# Antibody Fv replacements against a Desulfobacterales PH domain-containing protein

A tyrosine in a loop marked the site studied here, together with two nearby lysines and an N-terminal helix rich in aromatic residues. The target was a PH domain-containing protein from Desulfobacterales, possibly a single domain of it, and the binder was an antibody Fv. All structures and binding effects described here were computed predictions, not measurements.

Target sequence: MTFFTWREKQWVKKNYNKKDIIALGFGITCFGLSSNHGSLNKYKGFLLVHKKGLMFKGRYSDIIFDIPIQSIKKVYHGDSHKETRLYQSAVKVDFLTQPEINSKTIDTIAFKVAYPAQWIKIVKKHLLHESIADTV

Starting Fv: VH: QVQLQQSGPELVRPGVSVKISCKGSGYILNGYDRHWVKQSHAKSLEWIGVFFGKDDSTNYNQKFKGRATMTVDKSSSTAYMELARLTSEDSAIYYCARGGDDDEYGHLLLYWGQGTSVTVSS VL: DIVLTQSPASLAVSLGQRATISCRASESLLDDGKNFLNWFQQKPGQPPKLLISAASNLASGVPARFIGSGSGTDFSLNIHPVEEDDTAMYFCQQGYDEPVTFGGGTKLEIK

Modelled complex:
């Protein structure tokens, strides 16, 4: 989008150093949290993978989902969210809602992205270290 | 009042290019998004793409990517759209449109030019 | 691409009556309480003119007898009372995703 894409780039520059940015995607659809009751949410915005976690910021809303690296448990393809069918491009992330108090409560967030396999690979490598753990 | 004045009708043979101009009057159009839209004889409207006013980037409908080129001459407040390798399927009315004053409503095609008729004859 | 399906394709309405035009989106256009669906009027030989933005916001200079409603995937434009000047094509348009897409149009004629 016009002014929003430019504003999103400026916001990222203000809040993150370029060297800490691992992946950045614009025009991403977020379907909200599975814990939120009711209809499937829809937020357009940007998705950022950085050294300390995963962040989504709404373009037309004030919504921010900030998921710290220590809370992320799983990233995978999904064809549904909140019992609603999604397009096959959906990426889902399971995370601990309160990792600081050792809670096992899990929530799930879902994204429609153009290259889901690439996003999953990036999150697994940089935020889950699954490839490194498997080789040890 | 914002007015968009487009260049006149084009009658061309297949295989050539056309370049349509869209000049703003009444307001300086720099910094606003410019959209291009095709309307075929079936009255259907197809979005060609947008030239983003803030950073001069573009996004094209995949259907037109590689054939359409959108540019802006900021000194004259004039937008251009060039369509290459024309066929009879490109015969249509082509509109330019200016984006909205704010971006709260996404892409809003607020002000439209009068249209430019392009006829591709064999 | 988000497909917008308008119905009916054409409509003939007596002067002073109600015209109702429907637009259905293949995906929800509702983002955090905002609907990204616009309505345009196009008279013969003229470019489209904005009537309604954000599903229900009346554009400047447009008569109040044009009423937009709906949310998510189902939207309507109501014109009441219909006047002679309303003979035109009507299009819905979504501005949420690129490419920007339009409905197929509805031709309104006054009997």
């Amino acid at each position: 989008m016009t002014f929003f894409t430019w504003r999103e780039k400026q916001w990222v520059k203000k809040n993150y150093n370029k060297k800490d940015i691992i992946a950045l995607g614009f025009g991403i659809t977020c379907f909200g949290l599975s814990s939120n009751h009711g209809s499937l949410n829809k937020y357009k915005g940007f998705l950022l993978v950085h050294k300390k976690g995963l962040m989504f910021k709404g373009r037309y809303s004030d919504i921010i989902f900030d998921i710290p690296i220590q809370s992320i448990k799983k990233v995978y393809h999904g064809d549904s969210h909140k019992e609603t069918r999604l397009y096959q491009s959906a990426v889902k992330v399971d995370f601990l809602t309160q990792p600081e108090i050792n809670s096992k409560t899990i929530d799930t967030i879902a994204f429609k992205v153009a290259y889901p396999a690439q996003w999953i690979k990036i999150v697994k490598k940089h935020l889950l270290h699954e490839s490194i753990a498997d080789t040890v | 009042q914002v007015q968009l004045q487009q260049s006149g009708p084009e009658l061309v043979r297949p295989g050539v290019s056309v370049k349509i101009s869209c000049k703003g009057s009444g307001y300086i159009l720099n910094g606003y998004d410019r959209h291009w839209v095709k309307q075929s004889h079936a009255k259907s409207l197809e979005w060609i793409g947008v030239f983003f006013g803030k950073d001069d980037s573009t996004n094209y409908n995949q259907k037109f990517k590689g054939r359409a080129t959108m540019t802006v001459d900021k000194s004259s407040s004039t937008a251009y759209m060039e369509l290459a390798r024309l066929t009879s399927e490109d015969s249509a009315i082509y509109y330019c449109a200016r984006g909205g004053d704010d971006d709260e409503y996404g892409h809003l095609l607020l002000y439209w030019g009068q249209g430019t008729s392009v006829t591709v004859s064999s | 691409d988000i497909v917008l399906t308008q119905s009916p394709a054409s409509l003939a309405v007596s002067l002073g009556q109600r015209a109702t035009i429907s637009c259905r989106a293949s995906e929800s256009l509702l983002d955090d309480g905002k609907n990204f669906l616009n309505w345009f009027q196009q008279k013969p030989g003229q470019p489209p003119k904005l009537l309604i933005s954000a599903a229900s916001n009346l554009a400047s200079g447009v008569p109040a007898r044009f009423i937009g409603s709906g949310s998510g995937t189902d939207f309507s434009l109501n014109i009441h009372p219909v006047e002679e000047d309303d003979t035109a094509m009507y299009f819905c348009q979504q501005g949420y995703d690129e490419p920007v897409t339009f409905g197929g149009g509805t031709k309104l004629e006054i009997k």

Numbering runs sequentially along each chain, not by an antibody scheme. Binder residues are labelled heavy or light, and all others belong to the target. In the starting model, the heavy chain met the target's N-terminus and first helix, while the light chain covered K42, Y43, K44, Y60 and S61. Each step was built on, and compared with, the current lead, initially the starting Fv.

## Step 1: light S28Q + light D32S + light Y96K

Introducing light S28Q + light D32S + light Y96K sharply decreased predicted affinity. In the lead, light S28 made a backbone hydrogen bond to K42, and light D32 lay against Y43 and S61. Light Y96 rested on K42, K44 and Y60 and hydrogen-bonded to the K44 backbone. The variant could not be placed reliably, and this step alone could not apportion the loss.

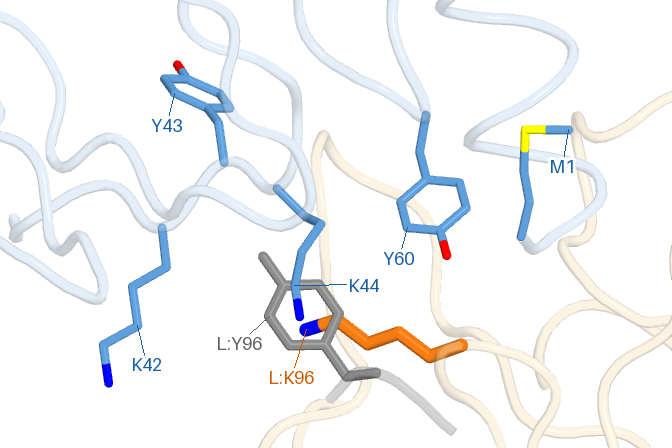
Light Y96K near target K42, K44 and Y60, with the old side chain gray, the new one orange and target residues blue. Each close-up shows one of several predicted models, with close polar atoms joined by dashes; only those that persist from model to model count as bonds in the text.

## Step 2: light Y96K

Light Y96K alone was expected to lower affinity greatly, again with no dependable binding mode. This CDR-L3 replacement was therefore sufficient for a loss like that of step 1. It probably removed a flat surface for the target side chains to lie on while putting a positive charge between two target lysines.

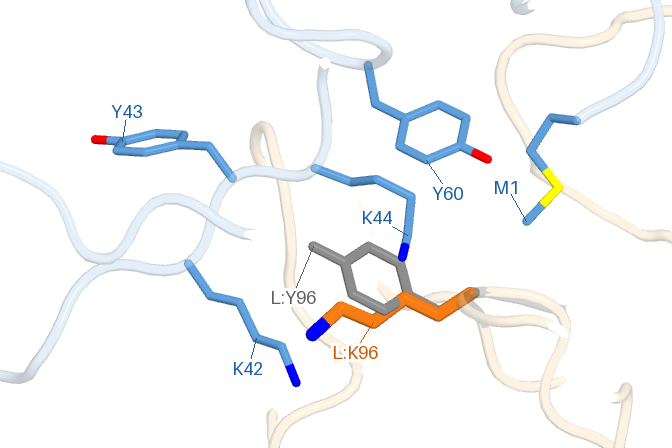
Light Y96K laid onto the earlier pose, near target K42, K44 and Y60.

## Step 3: light D32L

For the light D32L variant, predicted affinity fell steeply. The CDR-L1 aspartate had touched Y43 and S61, whereas the leucine variant settled into no convincing complex. A bulkier side chain unable to form hydrogen bonds may have been a poor match for this partly polar spot.

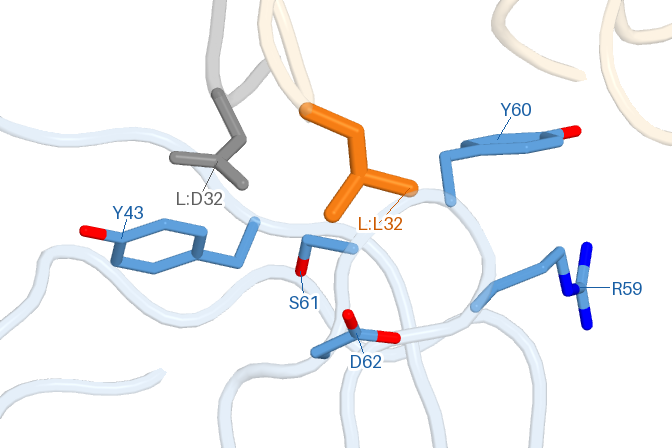
Light D32L laid onto the earlier pose, near target Y43, Y60 and S61.

## Step 4: light E27S

Light E27S, in CDR-L1, greatly weakened modelled binding and left the Fv's position uncertain. The glutamate had formed salt bridges with K42 and K112. Serine is short and neutral, so the loss suggested that these lysines needed an acidic partner within reach.

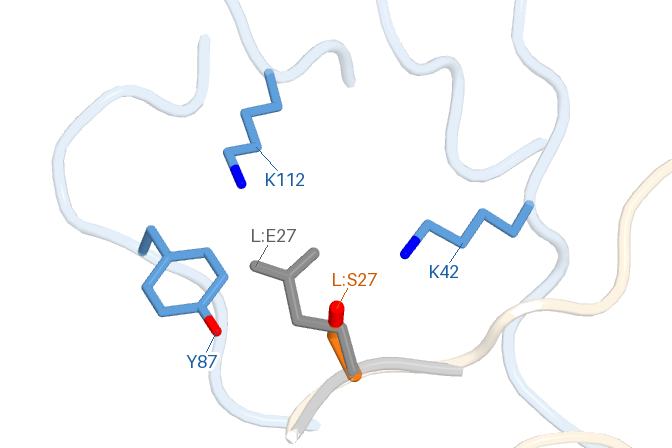
Light E27S laid onto the earlier pose, near target K42 and K112.

## Step 5: heavy D103L

Heavy D103L left the binder's predicted hold on the target tighter, and the variant became the current lead. The CDR-H3 aspartate had touched F3 and F4, hydrogen-bonded to the F4 backbone and formed a salt bridge with R7. Leucine kept only the phenylalanine contacts, but a nonpolar side chain plausibly suited those rings better than a carboxylate.

Nearby, heavy D33 gained a hydrogen bond to the F3 backbone, heavy V50 reached T2 and heavy F52 reached W6. Heavy K54 lost touch with F3, as did light D31 with Y60.

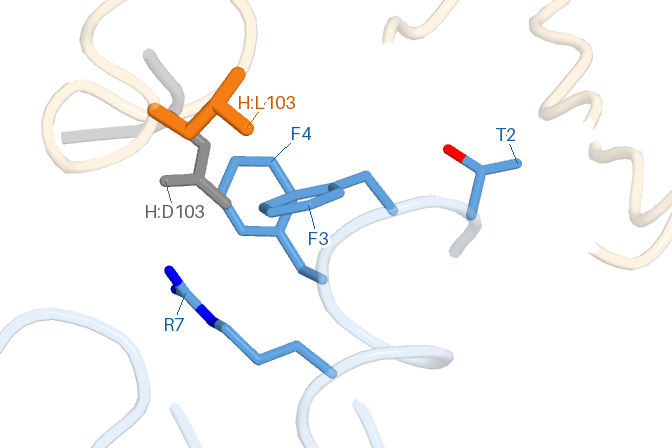
Heavy D103L beside target F3, F4 and R7.

## Step 6: heavy L103F + heavy G106R + light K34L

Introducing heavy L103F + heavy G106R + light K34L markedly decreased computed affinity, and no trustworthy complex emerged. Heavy L103 had sat against F3 and F4, heavy G106 had grazed F4 and Y60, and light K34 had hydrogen-bonded to the Y60 backbone. Crowding by the two larger heavy-chain residues or loss of that bond could have been responsible.

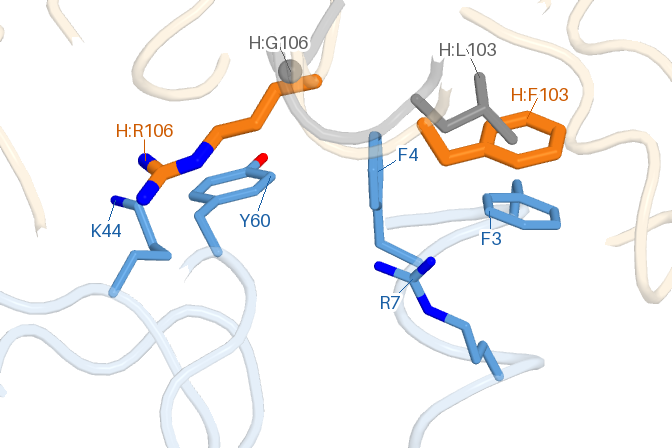
Heavy L103F + heavy G106R laid onto the earlier pose, near target F3, F4 and Y60.

## Step 7: heavy F52R + heavy L103D + heavy L110V

Heavy F52R + heavy L103D + heavy L110V was expected to lower affinity. Heavy F52 in CDR-H2 had contacted T2, F3 and W6, of which arginine retained only F3. Heavy D103 recovered the R7 salt bridge but gave up F3 and F4, and heavy position 110 made no lasting contact in either form.

Light D31 regained Y60, while the heavy D33 bond to F3 and the heavy V50 contact with T2 disappeared. The result agreed with step 5 in favoring nonpolar cover for the helix, although no replacement was isolated.

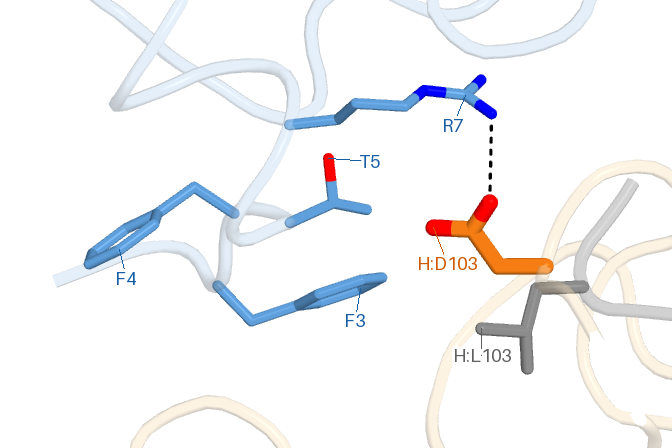
Heavy L103D beside target F3, F4 and R7.

## Step 8: heavy N59D + light F36V + light E98H

For heavy N59D + light F36V + light E98H, predicted affinity dropped far below the lead's, with no reliable placement. Heavy N59 had only brushed M1, and light E98 had brushed M1 and T2, whereas light F36 had lain against Y60. Losing that ring was a plausible cause, but the two charge changes could also have contributed.

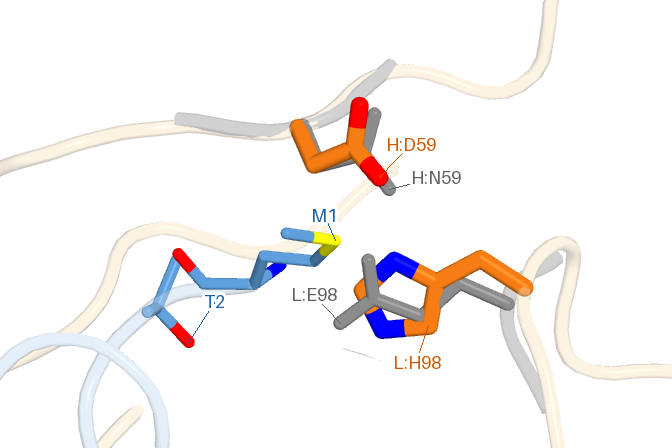
Light E98H + heavy N59D laid onto the earlier pose, near target M1 and T2.

## Step 9: heavy F52Y + heavy D55E + heavy L103I

Heavy F52Y + heavy D55E + heavy L103I, three conservative replacements, greatly weakened predicted binding. The original residues had fitted around the helix, with heavy F52 on T2, F3 and W6, heavy D55 on W6, and heavy L103 on F3 and F4. The variant gave no credible complex to explain the loss, though this surface may have been sensitive to small changes in shape.

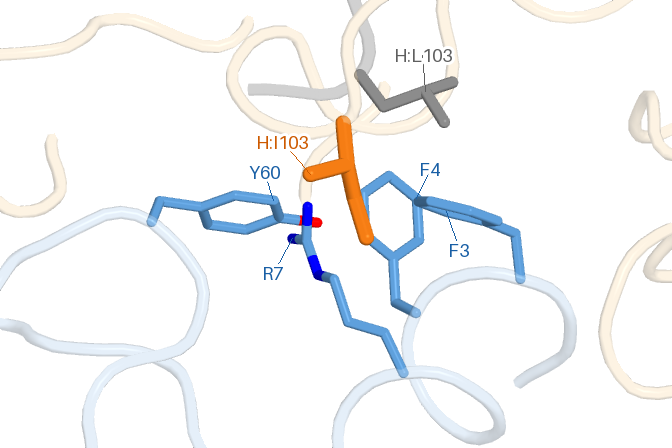
Heavy L103I laid onto the earlier pose, near target F3 and F4.

## Step 10: heavy L103M + light D32S + light Y96W

Heavy L103M + light D32S + light Y96W tightened the modelled hold on the target, and all three were carried forward in the current lead. Heavy M103 preserved the contacts with F3 and F4. Light S32 exchanged the aspartate's contacts with Y43 and S61 for a hydrogen bond to S61. Light W96 lost the hydrogen bond to the K44 backbone but still covered K42, K44 and Y60 and extended to T29. Heavy V50 no longer touched T2.

The broader ring and the new serine bond were both plausible contributors, but neither was tested alone. Light D32S, also present in step 1, was evidently tolerated in this setting.

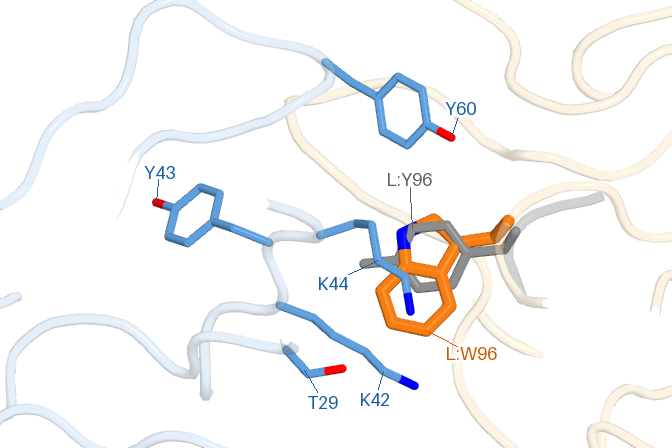
Light Y96W among target T29, K42, K44 and Y60.

## Step 11: heavy K54D

Introducing heavy K54D strongly decreased predicted affinity. The CDR-H2 lysine had lain along W6, while the aspartate touched F3 instead. Also lost were the heavy D33 bond to F3, the heavy F52 contact with W6 and a backbone hydrogen bond between heavy T58 and M1. The shorter, oppositely charged residue seemed to unsettle the fit around the helix.

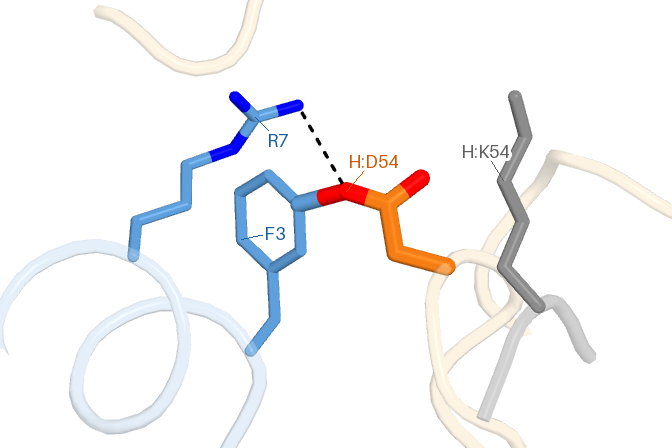
Heavy K54D near target F3 and R7, with the old binder laid onto the new pose.

## Step 12: heavy F52K + heavy M103G + light W96K

Heavy F52K + heavy M103G + light W96K was expected to lower affinity severely, and its binding mode was unresolved. Heavy F52 and heavy M103 had covered the helix's aromatic residues, and light W96 had spanned T29, K42, K44 and Y60. Nonpolar surface was thus removed from both halves of the interface, and lysine at light position 96 had already been damaging by itself.

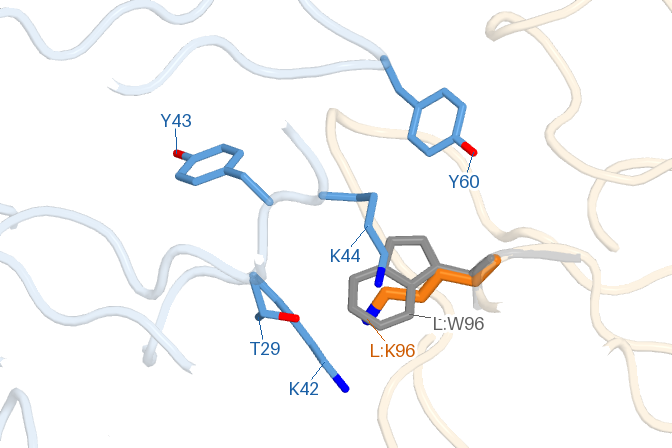
Light W96K laid onto the earlier pose, near target T29, K42, K44 and Y60.

## Step 13: heavy S57V + light S32F + light F36G

For heavy S57V + light S32F + light F36G, computed affinity fell sharply and the Fv found no dependable position. Heavy S57 had touched M1, light S32 had bonded to S61, and light F36 had supported Y60. The light-chain replacements echoed steps 3 and 8 by adding nonpolar bulk at position 32 and removing the ring at position 36, but their effects could not be separated.

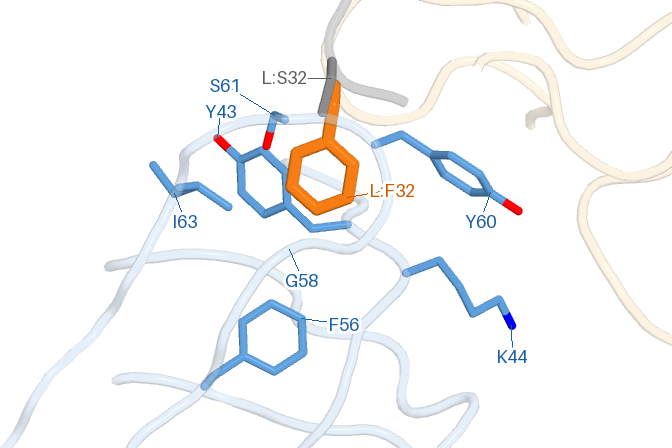
Light S32F laid onto the earlier pose, near target Y43, Y60 and S61.

## Step 14: heavy D33N + light W96L + light D97E

Heavy D33N + light W96L + light D97E, in CDR-H1 and CDR-L3, greatly weakened modelled binding, leaving no interpretable complex. Heavy D33 had touched F3 and bonded to its backbone, and light D97 had formed a salt bridge with K44, one of the residues covered by light W96. Leucine probably offered too little surface to stand in for tryptophan, though either change to an aspartate might also have mattered.

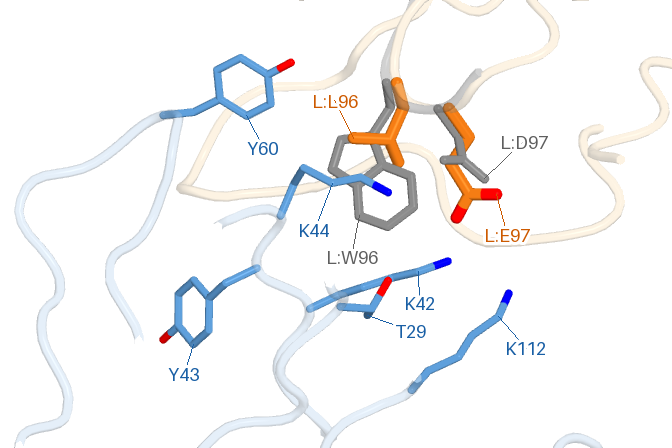
Light W96L + light D97E laid onto the earlier pose, near target T29, K42, K44 and Y60.

## Step 15: light F36N

Light F36N left the predicted hold much looser. Where the CDR-L1 phenylalanine had rested against Y60, asparagine made only glancing contact, and the hydrogen bond from light K34 to the Y60 backbone vanished. This single replacement suggested that the ring held Y60 in place, consistent with the variants carrying valine or glycine there.

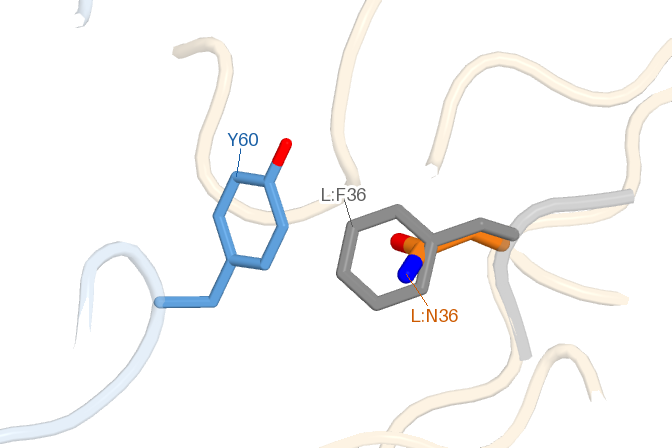
Light F36N beside target Y60.

## Step 16: heavy H107W

Introducing heavy H107W decreased predicted affinity. Both histidine and tryptophan at this CDR-H3 position contacted T2 and F4, but the heavy D33 bond to the F3 backbone was lost. The larger ring gained no new partner and may have nudged the helix away.

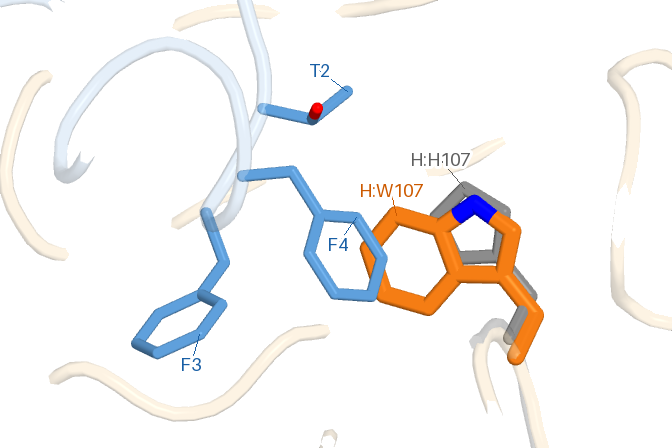
Heavy H107W beside target T2, F3 and F4.

## Step 17: heavy K54I

Heavy K54I was expected to lower affinity substantially. Isoleucine kept the W6 contact and added F3, while heavy F52 gained M1 and light D31 gained Y60. However, heavy F52 and heavy D55 both lost W6, and heavy D33 lost its bond to F3. As with aspartate in step 11, the helix appeared to sit differently without the long, flexible lysine, although the contacts did not reveal whether length or charge mattered.

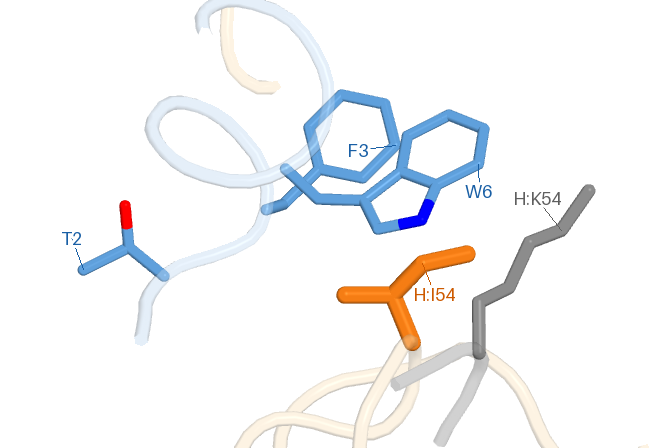
Heavy K54I beside target T2, F3 and W6.

## Final design and preferences of the site

The best design overall was that of step 10, which differed from the start by heavy D103M + light D32S + light Y96W. It was predicted to bind better than the starting Fv, and its modelled interface was of moderate confidence.

Final Fv: VH: QVQLQQSGPELVRPGVSVKISCKGSGYILNGYDRHWVKQSHAKSLEWIGVFFGKDDSTNYNQKFKGRATMTVDKSSSTAYMELARLTSEDSAIYYCARGGDDMEYGHLLLYWGQGTSVTVSS VL: DIVLTQSPASLAVSLGQRATISCRASESLLDSGKNFLNWFQQKPGQPPKLLISAASNLASGVPARFIGSGSGTDFSLNIHPVEEDDTAMYFCQQGWDEPVTFGGGTKLEIK

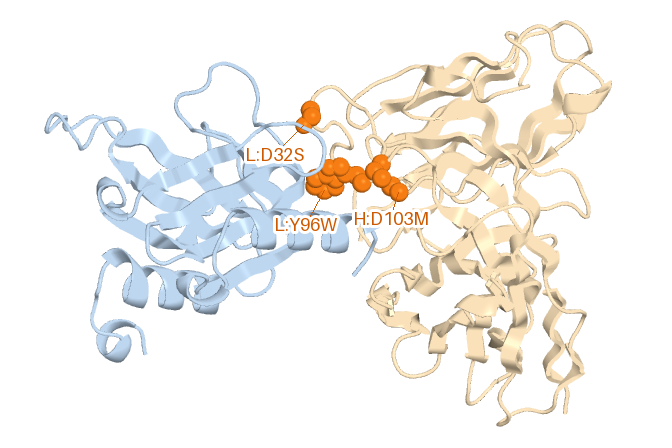
The whole final complex, with the target pale blue, the binder pale orange and side chains that differ from the start as orange spheres.

At the target's helix, the predictions favored leucine or methionine at heavy 103 against F3 and F4, even at the cost of the R7 salt bridge. Phenylalanine, isoleucine and glycine there appeared only in unfavorable combinations. Lysine was preferred at heavy 54 beside W6, and histidine over tryptophan at heavy 107. Heavy F52 and heavy D33 completed this patch, and the latter's bond to the F3 backbone was missing from several poorer variants.

Around K42, K44 and Y60, the predictions favored aromatic rings at light 36 and light 96, with acidic partners for the lysines at light 27 and, less certainly, light 97. A small polar residue suited light 32 beside S61. The changes to avoid were a positive charge at light 96, loss of the ring at light 36 or the acid at light 27, nonpolar bulk at light 32, and shorter side chains at heavy 54.